Client: The target is a bacterial DUF3806 domain-containing protein: MVADAKTSAAWIAEALTQSGYKADFSMASLTEIDRFFDEQSANGRAIPSGLLGEQLGSRLFAIGSYVGETLLRHRTGAWVGDDADPQGEINISIRFQKGDTIWPVQRVMRRYQNGREDGLAAYGAAVVSGELG

The starting nanobody, numbered sequentially, is: QVQLQESGGGLVQAGGSLRLSCAASGSTFDIDLMGWYRQAPGKQRELVAAIFTGGSSFYANSVKGRFTISRDNAANTVYLQMNSLKPEDTAVYYCNVAKFSDTPPSPSYWGQGTQVTVSS

Predicted complex (target, then binder):
């Protein structure tokens, strides 16, 4: 579970960069991920010939893992997973040193479904500042 | 606060088809994802297919091309059309709903399961 998150983050970062979305694990790259969703989806639907038209579940998990790995490079914490949880990929979390916890895969799924109101750049900034629980 | 009622399981010969149904009731207006999981004897429960409220869906590789998930939003019902069934699809199939959260996730809601048995 945790190793899968790290592996998936690295894989999707390369794929996004090759597709024109600079995914370098910087906080600024979360704006690139928001642009990715703006261009590849609308109102909870993938553009059929786009990069979310196939493998949607695994790609959303990978993007959520990328967001999580980006945040871990900017705020001390660790992935927490449960290999016995049949929804473990959706429910994988990050516990920060301060003791607060986030669910970046769930946030990415909300971004995909709901659009800009659940944006990732503002989310990431709030997480790094310690204002999100 | 979400209740799930599955139906449509049974015994079918390899190559055959079944359609599973799952009706959700209770606090259903904020459901983000509905889906089907399965558990074969001696195995962990695994994702089969899931569908977002907006209609996008995704599938386990083992069922892609053979199974189709759909939903009726007015009826809060999700369906799984299972075609070209194989003995390896034999399992208890569980309906699931999820509500996404940035804070402690809402509880997942599970049905009681429906048995699908595929004979060779």
């Amino acid at each position: 579970m945790v190793a899968d998150a790290k592996t998936s983050a690295a894989w999707i970062a390369e794929a996004l960069t090759q597709s024109g979305y600079k995914a370098d694990f910087s906080m600024a790259s979360l704006t690139e991920i928001d642009r990715f969703f703006d261009e590849q989806s609308a109102n909870g639907r993938a553009i059929p010939s786009g990069l979310l038209g196939e493998q949607l579940g695994s790609r959303l998990f990978a993007i959520g893992s990328y967001v999580g790995e980006t945040l871990l490079r900017h705020r001390t914490g660790a992935w927490v997973g449960d290999d016995a949880d049949p929804q473990g990929e959706i429910n994988i979390s990050i516990r920060f040193q301060k003791g607060d916890t986030i669910w970046p895969v769930q946030r990415v799924m909300r971004r995909y479904q709901n659009g800009r109101e659940d944006g990732l750049a503002a989310y990431g900034a709030a997480v790094v500042s310690g204002e999100l629980g | 606060q979400v209740q799930l009622q599955e139906s449509g399981g049974g015994l079918v010969q390899a190559g055959g088809s079944l359609r599973l149904s799952c009706a959700a009731s209770g606090s259903t207006f904020d459901i983000d994802l509905m889906g089907w999981y399965r558990q074969a004897p001696g195995k962990q429960r695994e994702l089969v297919a899931a569908i977002f409220t907006g209609g996008s869906s995704f599938y386990a590789n083992s069922v892609k091309g053979r199974f189709t998930i759909s939903r009726d939003n007015a009826a809060n019902t999700v369906y799984l059309q299972m075609n070209s069934l194989k003995p390896e699809d034999t399992a208890v199939y569980y309906c699931n709903v999820a509500k996404f959260s940035d804070t402690p996730p809402s509880p997942s809601y599970w049905g009681q399961g429906t048995q699908v048995t595929v004979s060779s």

Consultant: Every structure and effect on binding here comes from computation, not experiment.

Client: The first round pairs S57->V in the nanobody's CDR2 with F100->Q in CDR3. What happens?

Consultant: S57 grazes target L56, while F100 rests against target Q106, M109 and R110. The pair is predicted to be strongly deleterious. No reliable complex emerges, perhaps because polar glutamine replaces a hydrophobic contact.

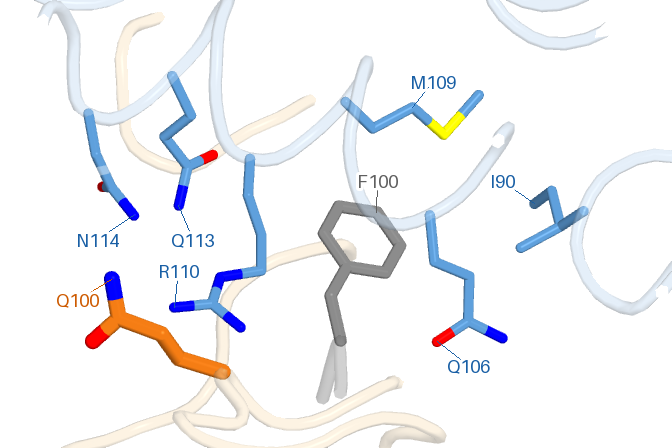
F100->Q on the starting pose, with the old side chain gray, the new orange, and target residues including Q106, M109 and R110 blue. Here and below, any dashes link polar atoms that lie close in one sampled model; a bond that most other predictions lack is treated as absent in the text.

Client: What about S56->K with F100->Y?

Consultant: Alongside the F100 contact, this alters a serine that hydrogen-bonds to target Y112 and the G44 backbone. Predicted affinity is far lower, with no convincing pose. Lysine may be too long, or repelled by nearby target R45.

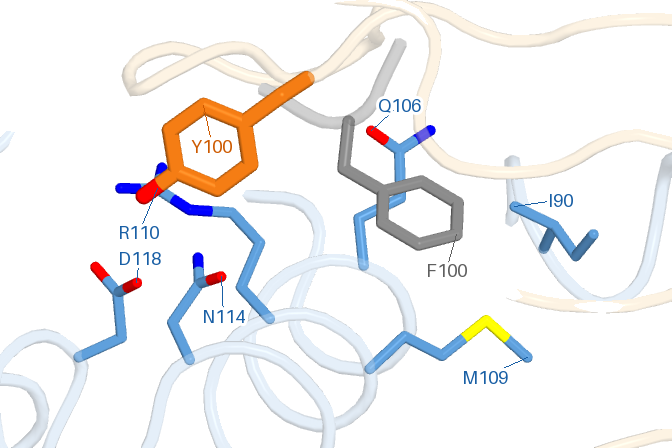
F100->Y on the starting pose, near target M109 and R110.

Client: And F58->Y with F100->L?

Consultant: Both rings provide packing, F58 against target L56 and G57, F100 around target M109. The variant underperforms badly in silico and cannot be placed reliably. The added hydroxyl might suit its nonpolar surroundings poorly, but neither swap is isolated.

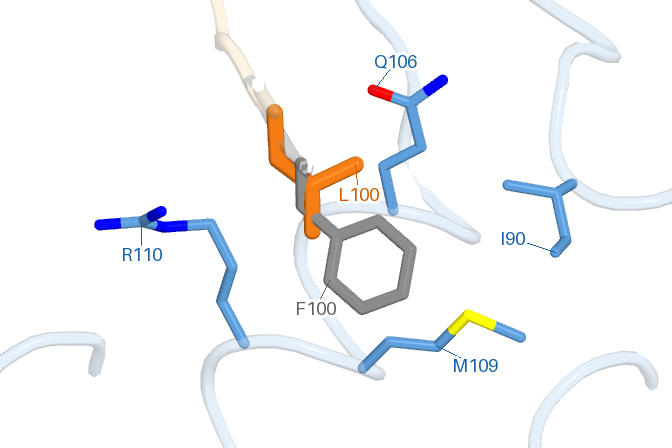
F100->L beside target I90, Q106, M109 and R110.

Client: Suppose D32->S in CDR1 accompanies F100->H?

Consultant: D32 hydrogen-bonds to target Q113, along the helix that F100 touches. Predicted affinity drops sharply, leaving the pose uncertain. Serine may fall short of that partner, and histidine is less hydrophobic than phenylalanine.

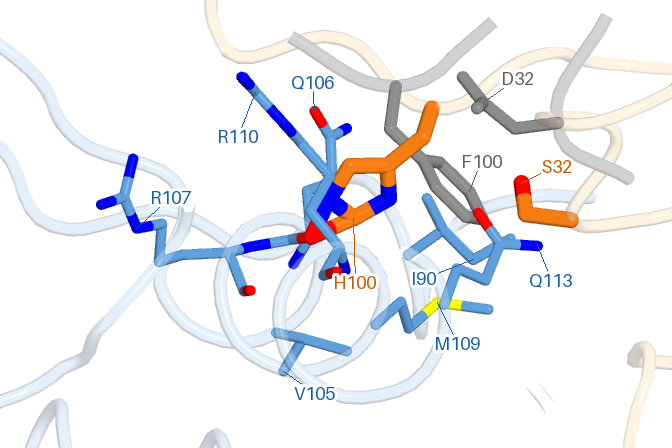
F100->H and D32->S near target M109, R110 and Q113.

Client: How do G54->E and D102->E fare?

Consultant: The G54 backbone hydrogen-bonds to target R45, and D102 forms salt bridges with target R107 and R110. This round is predicted to be highly deleterious, with no dependable pose. Position 102 keeps its charge, so the trouble may be its extra length, or a CDR2 turn that needs glycine.

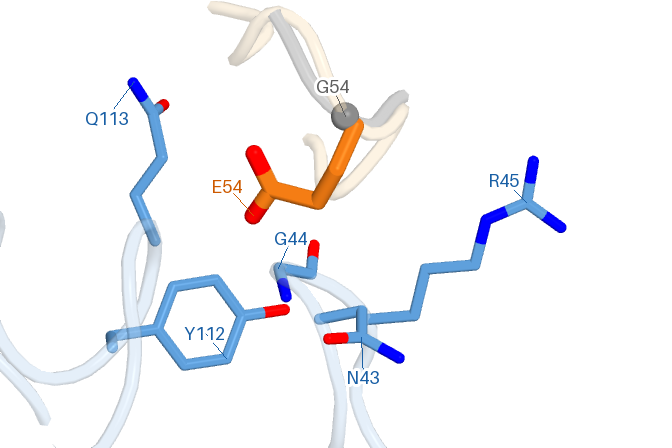
G54->E on the starting pose, near target G44 and R45.

Client: What of D102->Y with P105->V?

Consultant: D102 pairs with those two target arginines, whereas P105 has no consistent partner. The design falls far short in silico. Its placement is unresolved, plausibly because tyrosine cannot supply the negative charge.

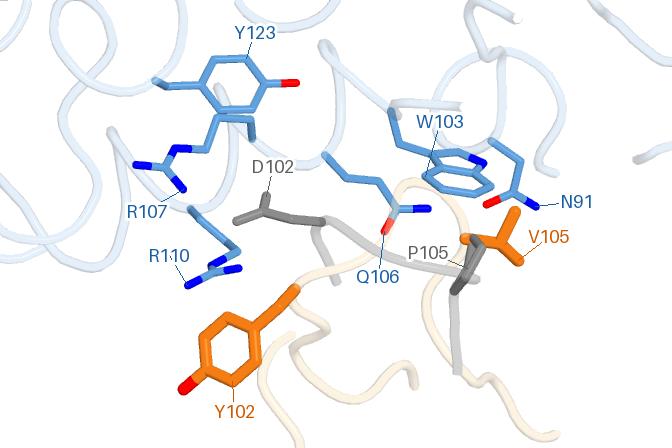
D102->Y and P105->V on the starting pose, near target W103, R107 and R110.

Client: And S56->T with N96->I?

Consultant: S56 sits against target G44 and Y112, and N96 hydrogen-bonds to target Q87. Predicted affinity is much lower, and no clear arrangement appears. Isoleucine's side chain cannot make that bond, while threonine's extra methyl may crowd CDR2.

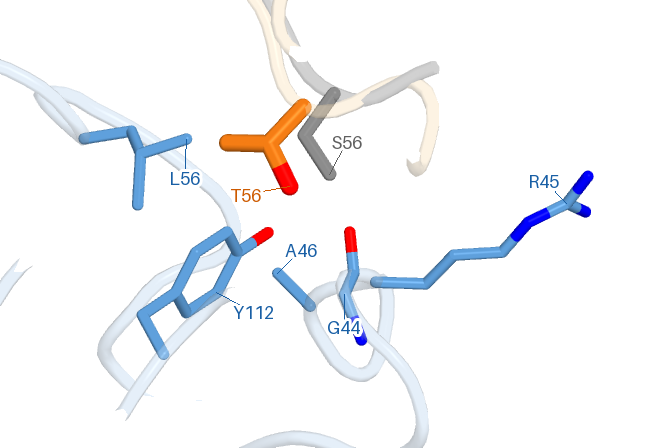
S56->T on the starting pose, near target G44 and Y112.

Client: What follows from F52->H with G54->D?

Consultant: F52 nestles among target L56, L60, M109, Y112 and Q113, and G54 bonds to target R45. Together the swaps are predicted to be very deleterious. Without a trustworthy pose, I can only suspect weaker hydrophobic packing or a strained turn. The starting design remains the baseline.

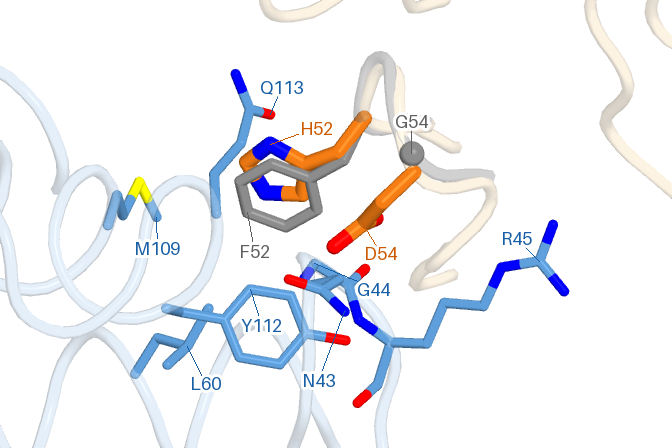
F52->H and G54->D on the starting pose, near target R45, L60 and Y112.

Client: How about S56->G with P104->K?

Consultant: S56 has its two hydrogen bonds, and P104 lies against target W103. This variant outperforms the baseline by a wide margin in silico, so both swaps carry forward. The new residues only brush the target, but F100 now reaches target I90, and the binder's S106 gains a backbone hydrogen bond to target N91. The loops may settle better with more backbone freedom, though neither swap can take sole credit.

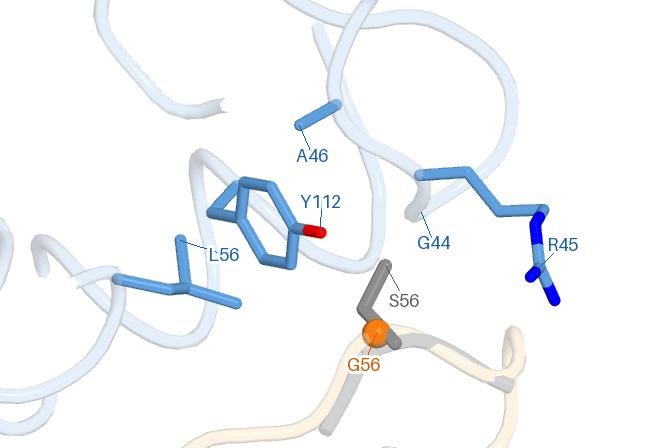
S56->G beside target G44, R45 and Y112.

Client: From that baseline, what do F52->K and D102->T do?

Consultant: F52 occupies the hydrophobic patch around target L60, and D102 faces the target arginines. Predicted affinity falls steeply, with no credible complex. Burying a charge and surrendering salt bridges could each be costly.

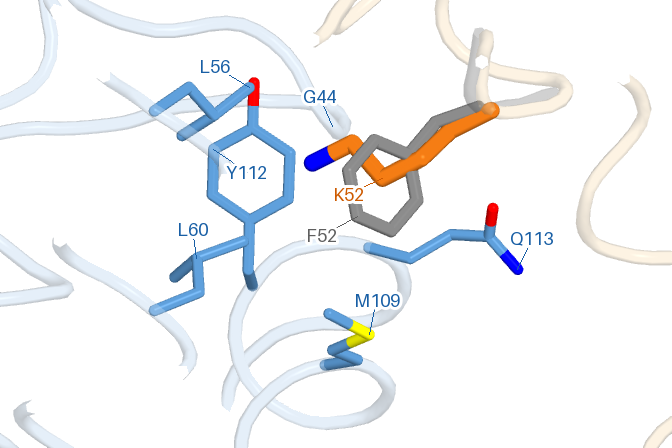
F52->K on the baseline pose, near target L56, L60 and M109.

Client: And F52->Y with G56->N?

Consultant: F52 fills that same patch, while G56 lightly touches target G44, R45, L56 and Y112. The combination underperforms severely in silico and yields no settled pose. There may be too little room for the hydroxyl, the asparagine, or both.

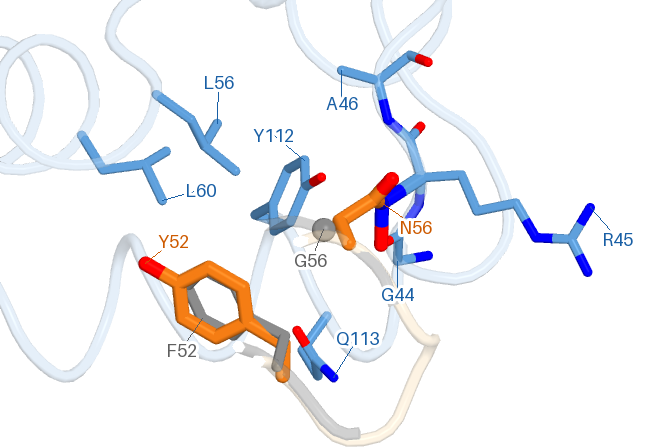
F52->Y and G56->N near target G44, L60 and Y112.

Client: What happens with D102->G and P105->V?

Consultant: D102 supplies the salt bridges, and in this baseline P105 leans on target W103. The predicted effect is strongly deleterious. The binding geometry is uncertain, but losing the charge or proline's ring could explain it.

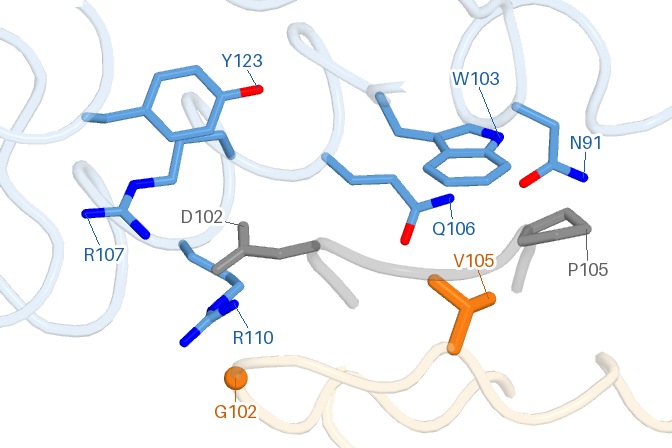
P105->V and D102->G on the baseline pose, near target W103, R107 and R110.

Client: How does S57->I with S101->N compare?

Consultant: S57 skims target L56, and S101 makes a backbone hydrogen bond to target Q106. Predicted affinity is far lower. Both contacts survive, and D102 even adds packing against target R107, so the contacts don't explain the loss.

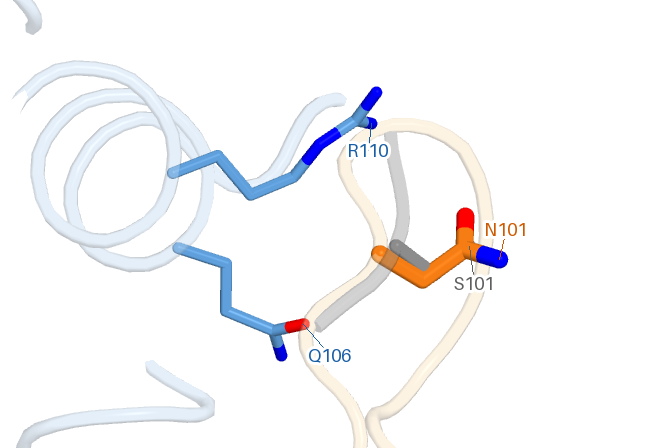
S101->N beside target Q106 and R110.

Client: What about T53->P with F100->L?

Consultant: T53 has a backbone hydrogen bond to target Q113, and F100 touches target I90, Q106, M109 and R110. The pair is predicted to be beneficial and joins the baseline.

P53 now packs against target Q113. L100 keeps target M109 and R110, adding a backbone hydrogen bond to the latter. The binder's D32, L33 and D102 gain packing against target Q113, M109 and R107 respectively, although the salt bridge to target R110 is lost. Proline may steady CDR2 while the smaller leucine lets neighbors approach. Since F100->L also appears in the unfavorable round with F58->Y, its value may depend on context, or the partner swaps may drive both results.

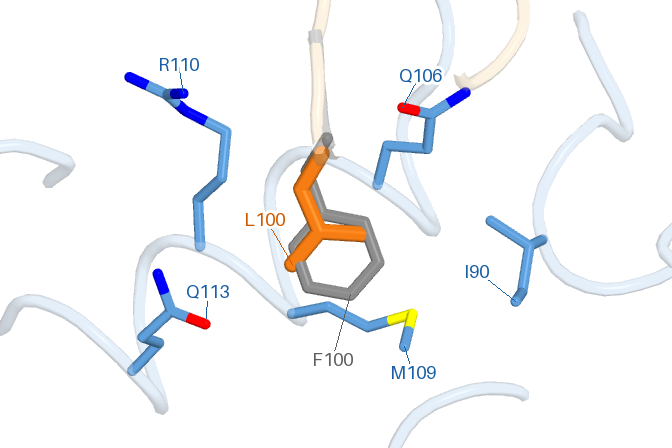
F100->L beside target M109, R110 and Q113.

Client: And L100->S with D102->N?

Consultant: L100 covers target M109 and R110, and D102 retains its salt bridge to target R107. This round greatly underperforms in silico, without a reliable pose. Removing both a hydrophobic contact and a charge probably undermines CDR3.

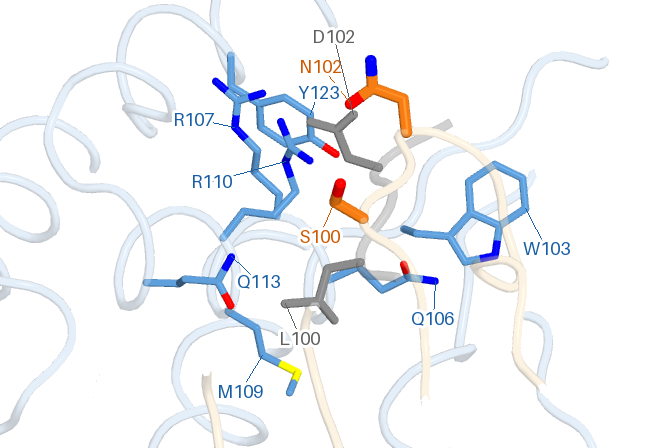
D102->N and L100->S on the baseline pose, near target R107, M109 and R110.

Client: Which design comes out best overall?

Consultant: The one carrying T53->P, S56->G, F100->L and P104->K. Its predicted affinity is far above the starting design's, and its interface is modelled with confidence.

Its sequence is: QVQLQESGGGLVQAGGSLRLSCAASGSTFDIDLMGWYRQAPGKQRELVAAIFPGGGSFYANSVKGRFTISRDNAANTVYLQMNSLKPEDTAVYYCNVAKLSDTKPSPSYWGQGTQVTVSS

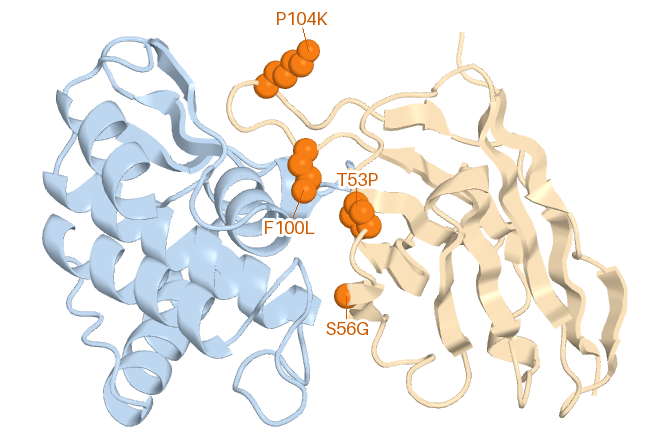
The final complex, with the target pale blue, the binder pale orange, and side chains that differ from the start as orange spheres.

Client: So what does this target want from a binder?

Consultant: The predictions favor hydrophobic cover around target M109, with phenylalanine at binder position 52 and leucine or phenylalanine at 100, next to an aspartate at 102 that pairs with target R107. In CDR2 they favor glycines at 54 and 56, with P53 and F58 providing packing. In CDR3, K104 accompanies a loop that makes backbone hydrogen bonds to target Q106 and N91 and sets P105 against target W103.

The binder's D32 bonds to target Q113, and its Y37, R45, N96, S108 and W110 surround target P86 and Q87, a patch these swaps scarcely probe.

The predictions argue against polar replacements at 52 or 100, acidic residues at 54, anything larger than serine at 56, branched hydrophobics at 57, and neutralizing or lengthening D102. All the swaps come in pairs, so each single-position preference remains an inference.